The target was a bacterial flavodoxin-like domain-containing protein.

Target sequence: MKKKSKALDLELTSSSILIETGGKKMKKLLIIYYSWSNGNTERIAKMLQSETDSDILKIDTVVPYSGSYDDVVNQGQNEVQRGYEPEIKPLDINIADYDVIAVGTPTWWYTMAPAVKTFLHQQDFTGKTVVPFMTNGGWPGHVIKDMKAACKGANVVCDMQIQFDSTGGSNLETPQEQINEWIQSVKNLL

Starting minibinder sequence: ERERRRRIAAGLSPEERQRVLAVLRREAERLIAEYKRRMAGASEEEQERLFQELVAEMLKIVDEASAYDKEQAARLISPFFDN

Modelled complex:
Amino acid sequence: MKKKSKALDLELTSSSILIETGGKKMKKLLIIYYSWSNGNTERIAKMLQSETDSDILKIDTVVPYSGSYDDVVNQGQNEVQRGYEPEIKPLDINIADYDVIAVGTPTWWYTMAPAVKTFLHQQDFTGKTVVPFMTNGGWPGHVIKDMKAACKGANVVCDMQIQFDSTGGSNLETPQEQINEWIQSVKNLL
Amino acid sequence: ERERRRRIAAGLSPEERQRVLAVLRREAERLIAEYKRRMAGASEEEQERLFQELVAEMLKIVDEASAYDKEQAARLISPFFDN
Repeated sequence: MKKKSKALDLELTSSSILIETGGKKMKKLLIIYYSWSNGNTERIAKMLQSETDSDILKIDTVVPYSGSYDDVVNQGQNEVQRGYEPEIKPLDINIADYDVIAVGTPTWWYTMAPAVKTFLHQQDFTGKTVVPFMTNGGWPGHVIKDMKAACKGANVVCDMQIQFDSTGGSNLETPQEQINEWIQSVKNLL
Repeated sequence: ERERRRRIAAGLSPEERQRVLAVLRREAERLIAEYKRRMAGASEEEQERLFQELVAEMLKIVDEASAYDKEQAARLISPFFDN
């Protein structure tokens, strides 16, 4: 006879306990994000996850971006300019099981990362609430606008722009208080 | 013209290459600051036009800088990529 892992049992139990509170059903949040080099977008996604105790998944491309920074910069420019949608690895989730979907992307030139575009175009957001968030180096471009356009049928709320330093590093420039206020706004949706 | 720049760069010492890169970096910084000022108070349509113009000008600086050091040249666009 096989035993369930302790970690699996705890995760399933936590999800079940959060379903109903005080006679009202709790809304369920899924956090989905792409993050490539410094993990800035991943850092923000994990802050939100920590405060909401929500399911979180990373988008990965089937063919990873590789080579020098210069190689990826040039490939990224080409992909963004032609609207390329790279194949992403299957996500072991169904967004139909969630009420609120937070979607995170770094800025690639003036828009979302191409892998995020692939994810958004694969989904039906009718009847869903979507929380787009993005990280940038001081030039947010049209990332939020493009994400909203890609989430057809969604109720898009609580969008957020988070600025990191312009050197391609991990220095967070957006004040933590603004991020905390955003996280609270997202929690209020639940 | 790119090949001519590479021949010139090959004749420079490492220290001389870093001086040229520092000049190009400052040129990129001035360009970014100028476009931030022009975009302040501009309409959304004009901001988009100005951003596309900025990217085109930045790529010219990156191309020039690449003759001296490809990695440092590519990093000049870090404000626009994967932050």

All structures and binding outcomes described here were computed, and none was measured in an experiment.

## Candidate 1: F51E

The F51E mutant was predicted to bind the target more avidly than the starting design. In the binder's third helix, F51 had rested against target W109, Y110 and W139. The glutamate gave up W109, stayed against Y110 and W139, and formed hydrogen bonds to target W139 and H142. Binder Y35 also came into contact with W139.

Tryptophan and histidine have ring NH groups that can donate to a carboxylate, which probably explains why an acid suited this aromatic patch. F51E was carried forward, and this design became the incumbent, the best so far.

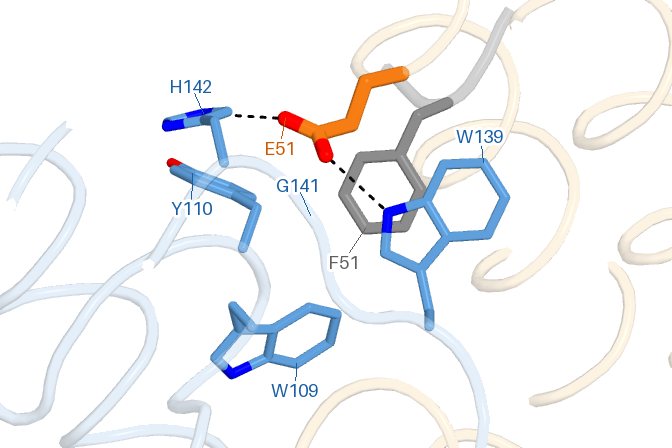
F51E beside target W109, Y110, W139 and H142, with the old side chain in gray, the new one in orange and target residues in blue. These views use one predicted model apiece and draw its polar contacts as dashes; the text follows the consensus of the predictions, so the two can differ.

## Candidate 2: E51D

E51D made predicted binding weaker. Aspartate kept the hydrogen bond to target W139, but lost the bond to H142 and the packing against Y110 and W139. It carries the same charge as glutamate on a side chain one carbon shorter, so reach appeared to matter here. The incumbent kept E51.

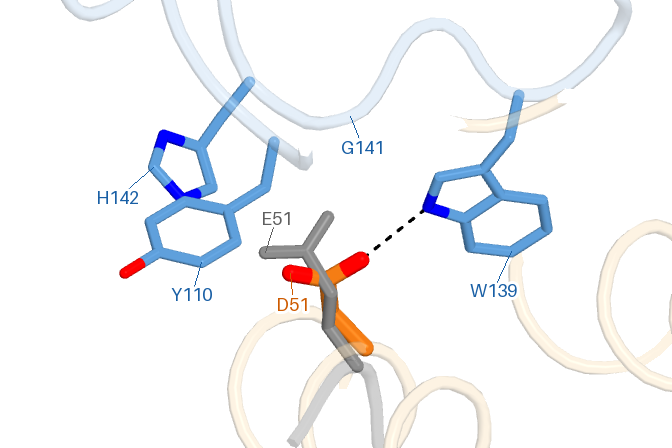
E51D with target Y110, W139, G141 and H142.

## Candidate 3: I77V

Once I77V was made, the modelled interaction remained about as strong as the incumbent's. In the binder's fourth helix, isoleucine had touched target V73 and W109, whereas the smaller valine reached only W109. The contact with V73 therefore seemed dispensable at this position. The change was not adopted.

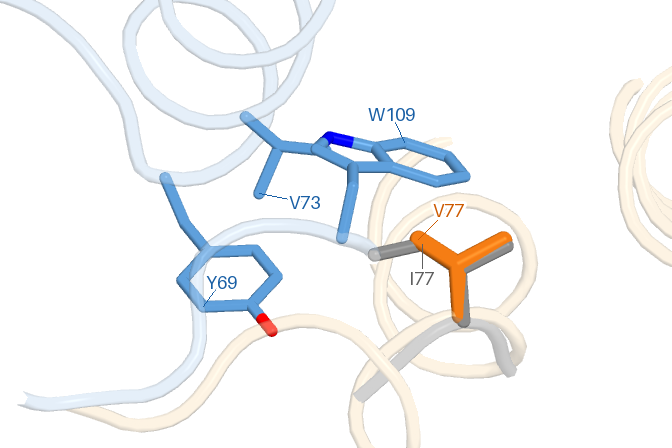
I77V near target Y69, V73 and W109.

## Candidate 4: P79A

The P79A change was predicted to hurt binding. In the binder's C-terminal loop, alanine preserved the backbone hydrogen bond with target W139 but lost proline's contact with target S166. New contacts from binder L59 to target W109 and binder A74 to target Y69 did not compensate. Proline also restricts the backbone, so its ring may have helped shape the loop to the target. P79 stayed.

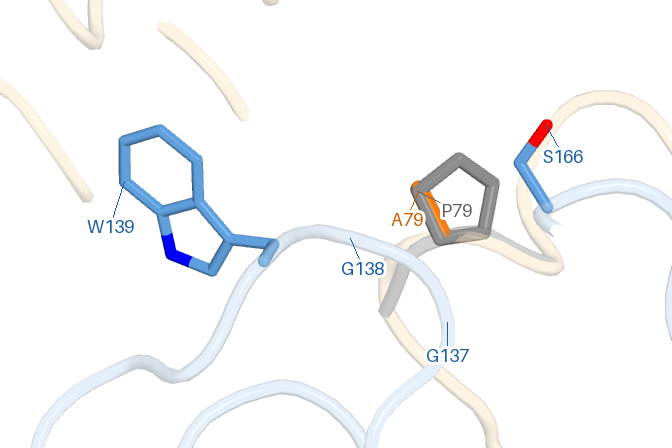
P79A alongside target G137, G138, W139 and S166.

## Candidate 5: F81V

The F81V mutant was expected to bind less avidly than the incumbent. From the same loop, F81 had nestled among target W36, V72, V73, W108 and W109, of which valine reached only V73 and W109. Neighbouring contacts shifted too: binder P79 left target S166, and binder N83 traded a hydrogen bond to target N38 for one to the G168 backbone. Valine was probably too small to fill this hydrophobic pocket, and F81 was retained.

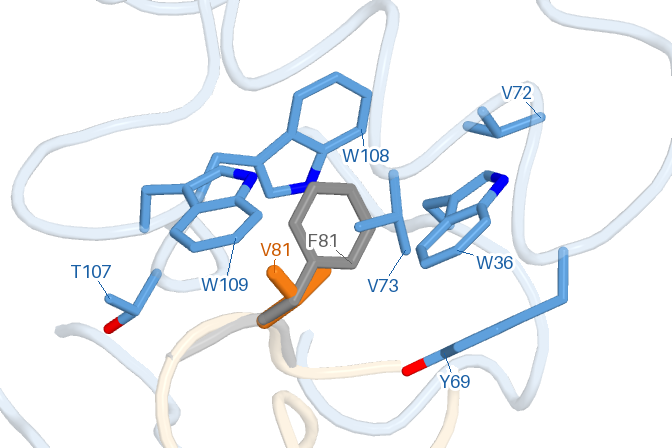
F81V among target W36, V72, V73, W108 and W109.

## Candidate 6: V62K

V62K made computed binding stronger. V62, in the binder's third helix, had made no lasting contact with the target. The longer, positively charged lysine formed a salt bridge with target D70 and a hydrogen bond to N74.

Binder L59 and A74 also gained contacts with target W109 and Y69, respectively. Those had appeared with P79A as well, so the lysine's own interactions were the likelier source of the gain. V62K joined F51E in the new incumbent.

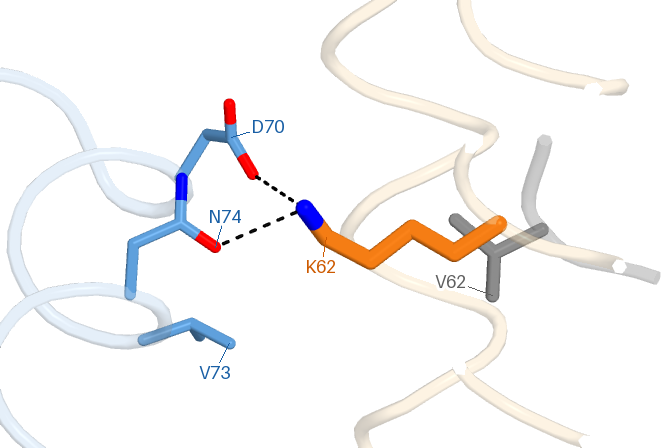
V62K with target D70, V73 and N74.

## Candidate 7: E51R

With E51R in place, the predicted interaction was undermined. Arginine lay against target G141 and H142, giving up glutamate's hydrogen bonds to W139 and H142 and its packing against Y110 and W139. An arginine side chain donates hydrogen bonds, so it presumably could not replace an acceptor facing ring NH groups. The incumbent was unchanged.

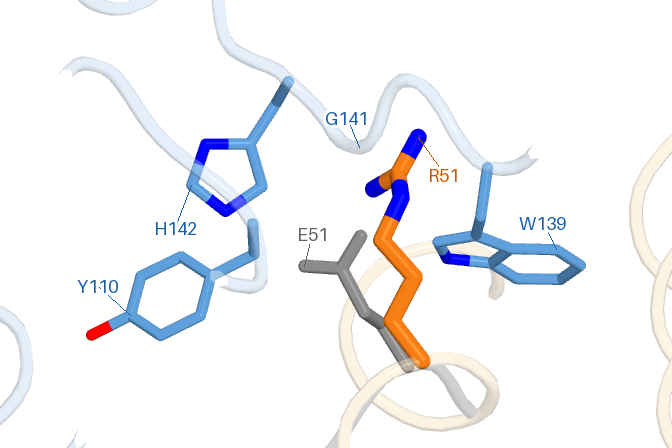
E51R near target Y110, W139, G141 and H142.

## Candidate 8: S78A

The S78A change was roughly neutral for predicted binding. At the end of the binder's fourth helix, serine had touched target T167 and formed hydrogen bonds to Y69 and the backbone of G168. Alanine kept only the T167 contact. An interface hydrogen bond often just replaces one to water, which may be why these were worth so little. The incumbent retained S78.

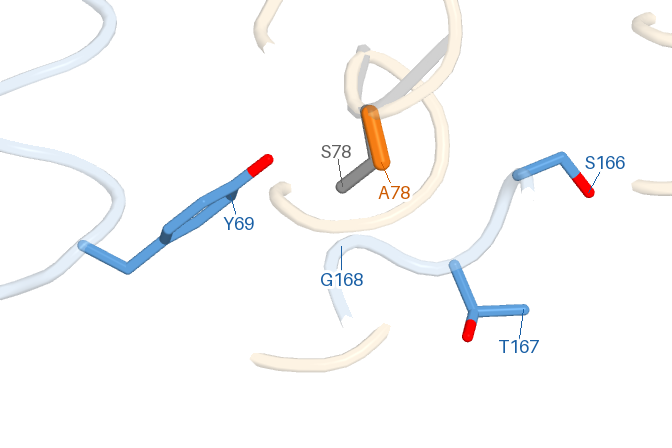
S78A beside target Y69, T167 and G168.

## Candidate 9: D82E

The D82E mutant was predicted to bind much as the incumbent did. In the binder's terminal loop, glutamate reproduced aspartate's hydrogen bonds to target N40 and T135, its backbone pairing with T107, and its packing against P106, T135 and N136. It also leaned on N40, while binder L59 reached target Q77, without evident benefit. Unlike position 51, this site seemed to accept either length of acid. D82 stayed.

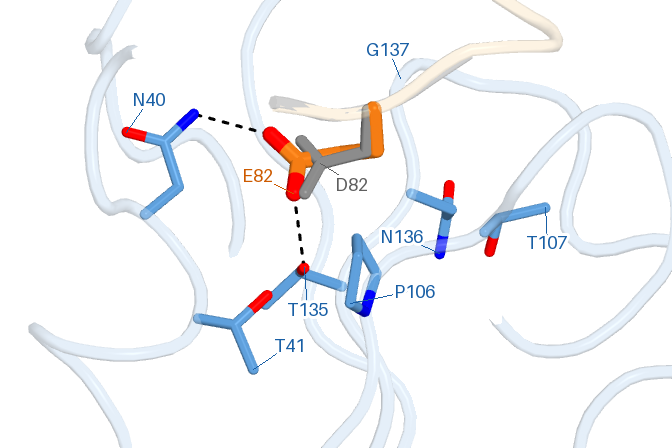
D82E among target N40, P106, T107, T135 and N136.

## Candidate 10: E51F

E51F, a return to the starting residue, made modelled binding weaker. Phenylalanine still lay against target Y110 and W139 but could not make the hydrogen bonds to W139 and H142. Binder D82 also shifted, losing its bonds to target N40 and T135 while gaining contacts with W36 and the S37 backbone. The result supported the reading of the first candidate, this time with K62 present, and E51 was kept.

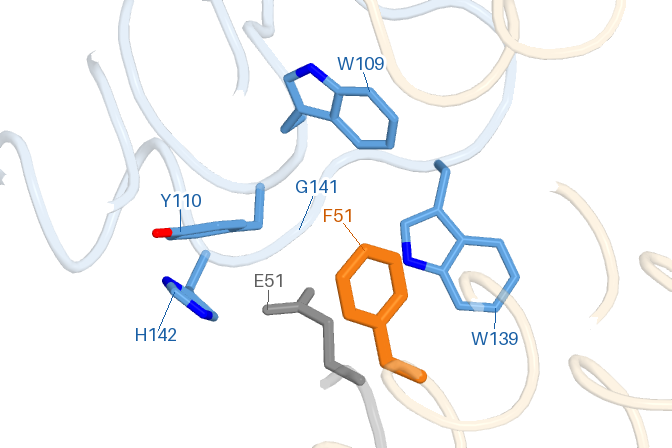
E51F with target W109, Y110, W139 and H142.

## Candidate 11: E48H

After E48H, the computed interaction was essentially preserved. Neither glutamate nor histidine at this position in the binder's third helix made a persistent contact with the target. Removing the negative charge apparently mattered little for a side chain that was not engaged in the interface. The change was left behind.

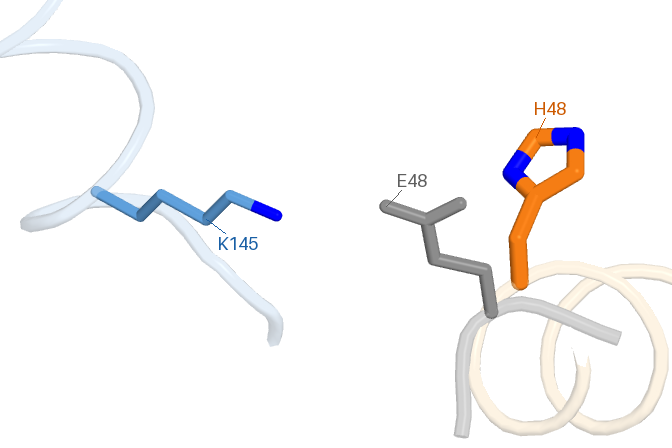
E48H shown with target K145.

## Candidate 12: S78Y

The S78Y change hurt predicted binding. Tyrosine spread across target Y69, S166, T167 and G168 but made none of serine's hydrogen bonds. Binder R75 lost its contacts with target Y69 and G168, and binder P79 left target S166, although binder F81 and N83 picked up some packing.

Alanine had shed the same serine hydrogen bonds without penalty, so the more plausible cause was the bulky ring disturbing the local fit. S78 remained.

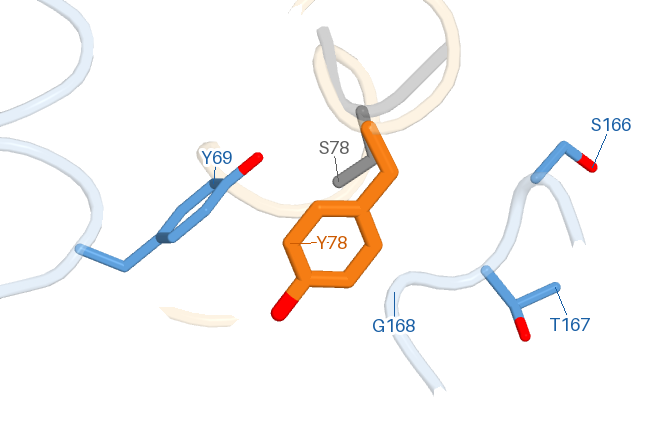
S78Y alongside target Y69, S166, T167 and G168.

## Candidate 13: R75L

R75L made little difference to expected binding. In the binder's fourth helix, leucine maintained the contact with target Y69 but lacked arginine's hydrogen bond to the G168 backbone. Binder L59 gained target Q77, and binder P79 lost target S166. That last loss was tolerated here, suggesting that it did not by itself explain the results for P79A or S78Y. The incumbent kept R75.

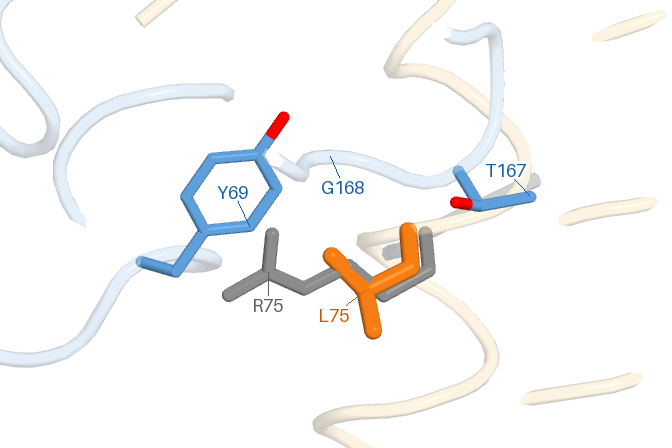
R75L near target Y69, T167 and G168.

## Candidate 14: V55S

Once V55S was made, the predicted interaction was strengthened. In the binder's third helix, valine had sat against target W109 and Y110, and serine replaced that packing with a hydrogen bond to Y110. The binder's terminal loop also gained contacts: P79 paired with the backbone of target G137, F80 touched target Y110, and the D82 backbone bonded to target W108. Binder E51 and P79 stopped packing against target W139 and S166, respectively.

The small polar side chain may have both satisfied the tyrosine and let the loop settle more closely. V55S was carried forward.

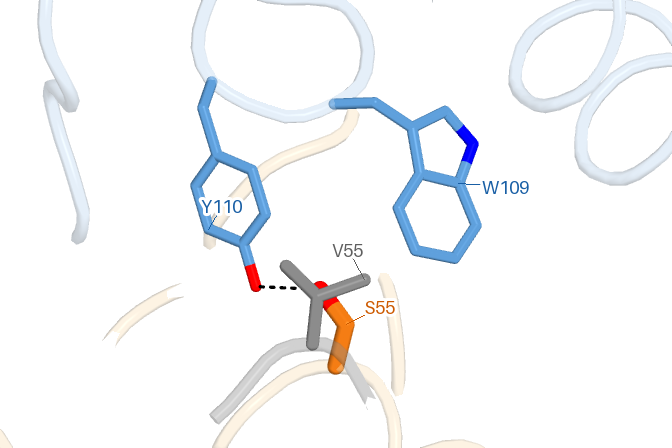
V55S beside target W109 and Y110.

## Candidate 15: E51Y

The E51Y change was predicted to hurt binding severely. Tyrosine rested against target Y110 and W139, but the hydrogen bonds from position 51 to Y110, W139 and H142 were gone. The losses spread, as binder S55 no longer bonded to target Y110, binder Y35 left target W139, and binder P79 lost its pairing with target G137 while regaining S166.

Despite its hydroxyl, the large, rigid side chain apparently could not mimic the carboxylate and unsettled the surrounding contacts. The incumbent stood.

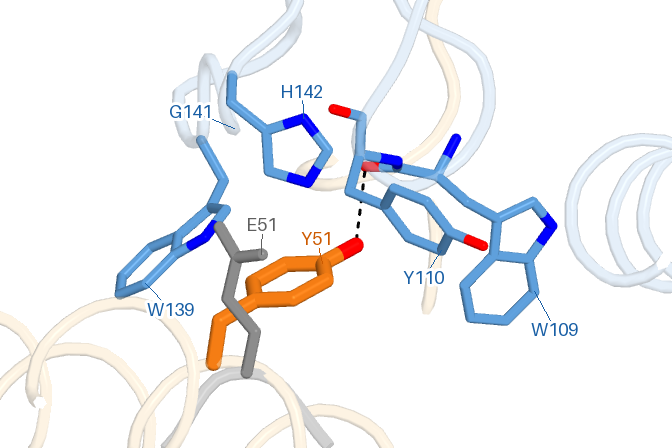
E51Y with target W109, Y110, W139 and H142.

## The final design

The best design overall was candidate 14, which combined F51E, V55S and V62K. Its interface was modelled with confidence, and it was predicted to bind far better than the starting design.

Final sequence: ERERRRRIAAGLSPEERQRVLAVLRREAERLIAEYKRRMAGASEEEQERLEQELSAEMLKIKDEASAYDKEQAARLISPFFDN

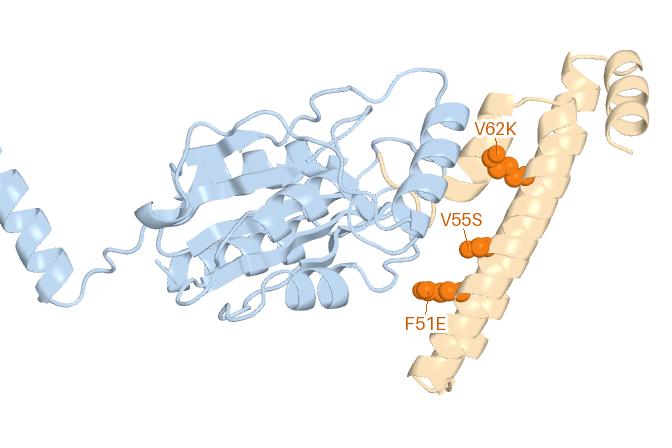
The whole final complex, with the target in pale blue, the binder in pale orange and the side chains that differ from the start as orange spheres.

## What the predictions favored

The predictions favored a binder whose C-terminal loop, P79 to N83, formed backbone hydrogen bonds with the target. Within that loop they preferred proline at 79 and a large aromatic side chain at 81, in the pocket lined by target W36, V72, V73, W108 and W109. Either acid served at 82. Binder I32, Y35, K36, M39, L54 and F80 surrounded target W139, though no candidate tested their importance.

Along the third helix, the favored side chains were polar and matched to specific partners: glutamate at 51 to reach both target W139 and H142, serine at 55 for target Y110, and lysine at 62 for target D70. Binder positions 48, 75 and 77 each tolerated the one alternative tried, and position 78 accepted either serine or alanine.

The changes to avoid, by these predictions, were a shorter acid, an arginine or an aromatic ring at 51, a bulky residue at 78, the loss of proline at 79, and a small side chain at 81.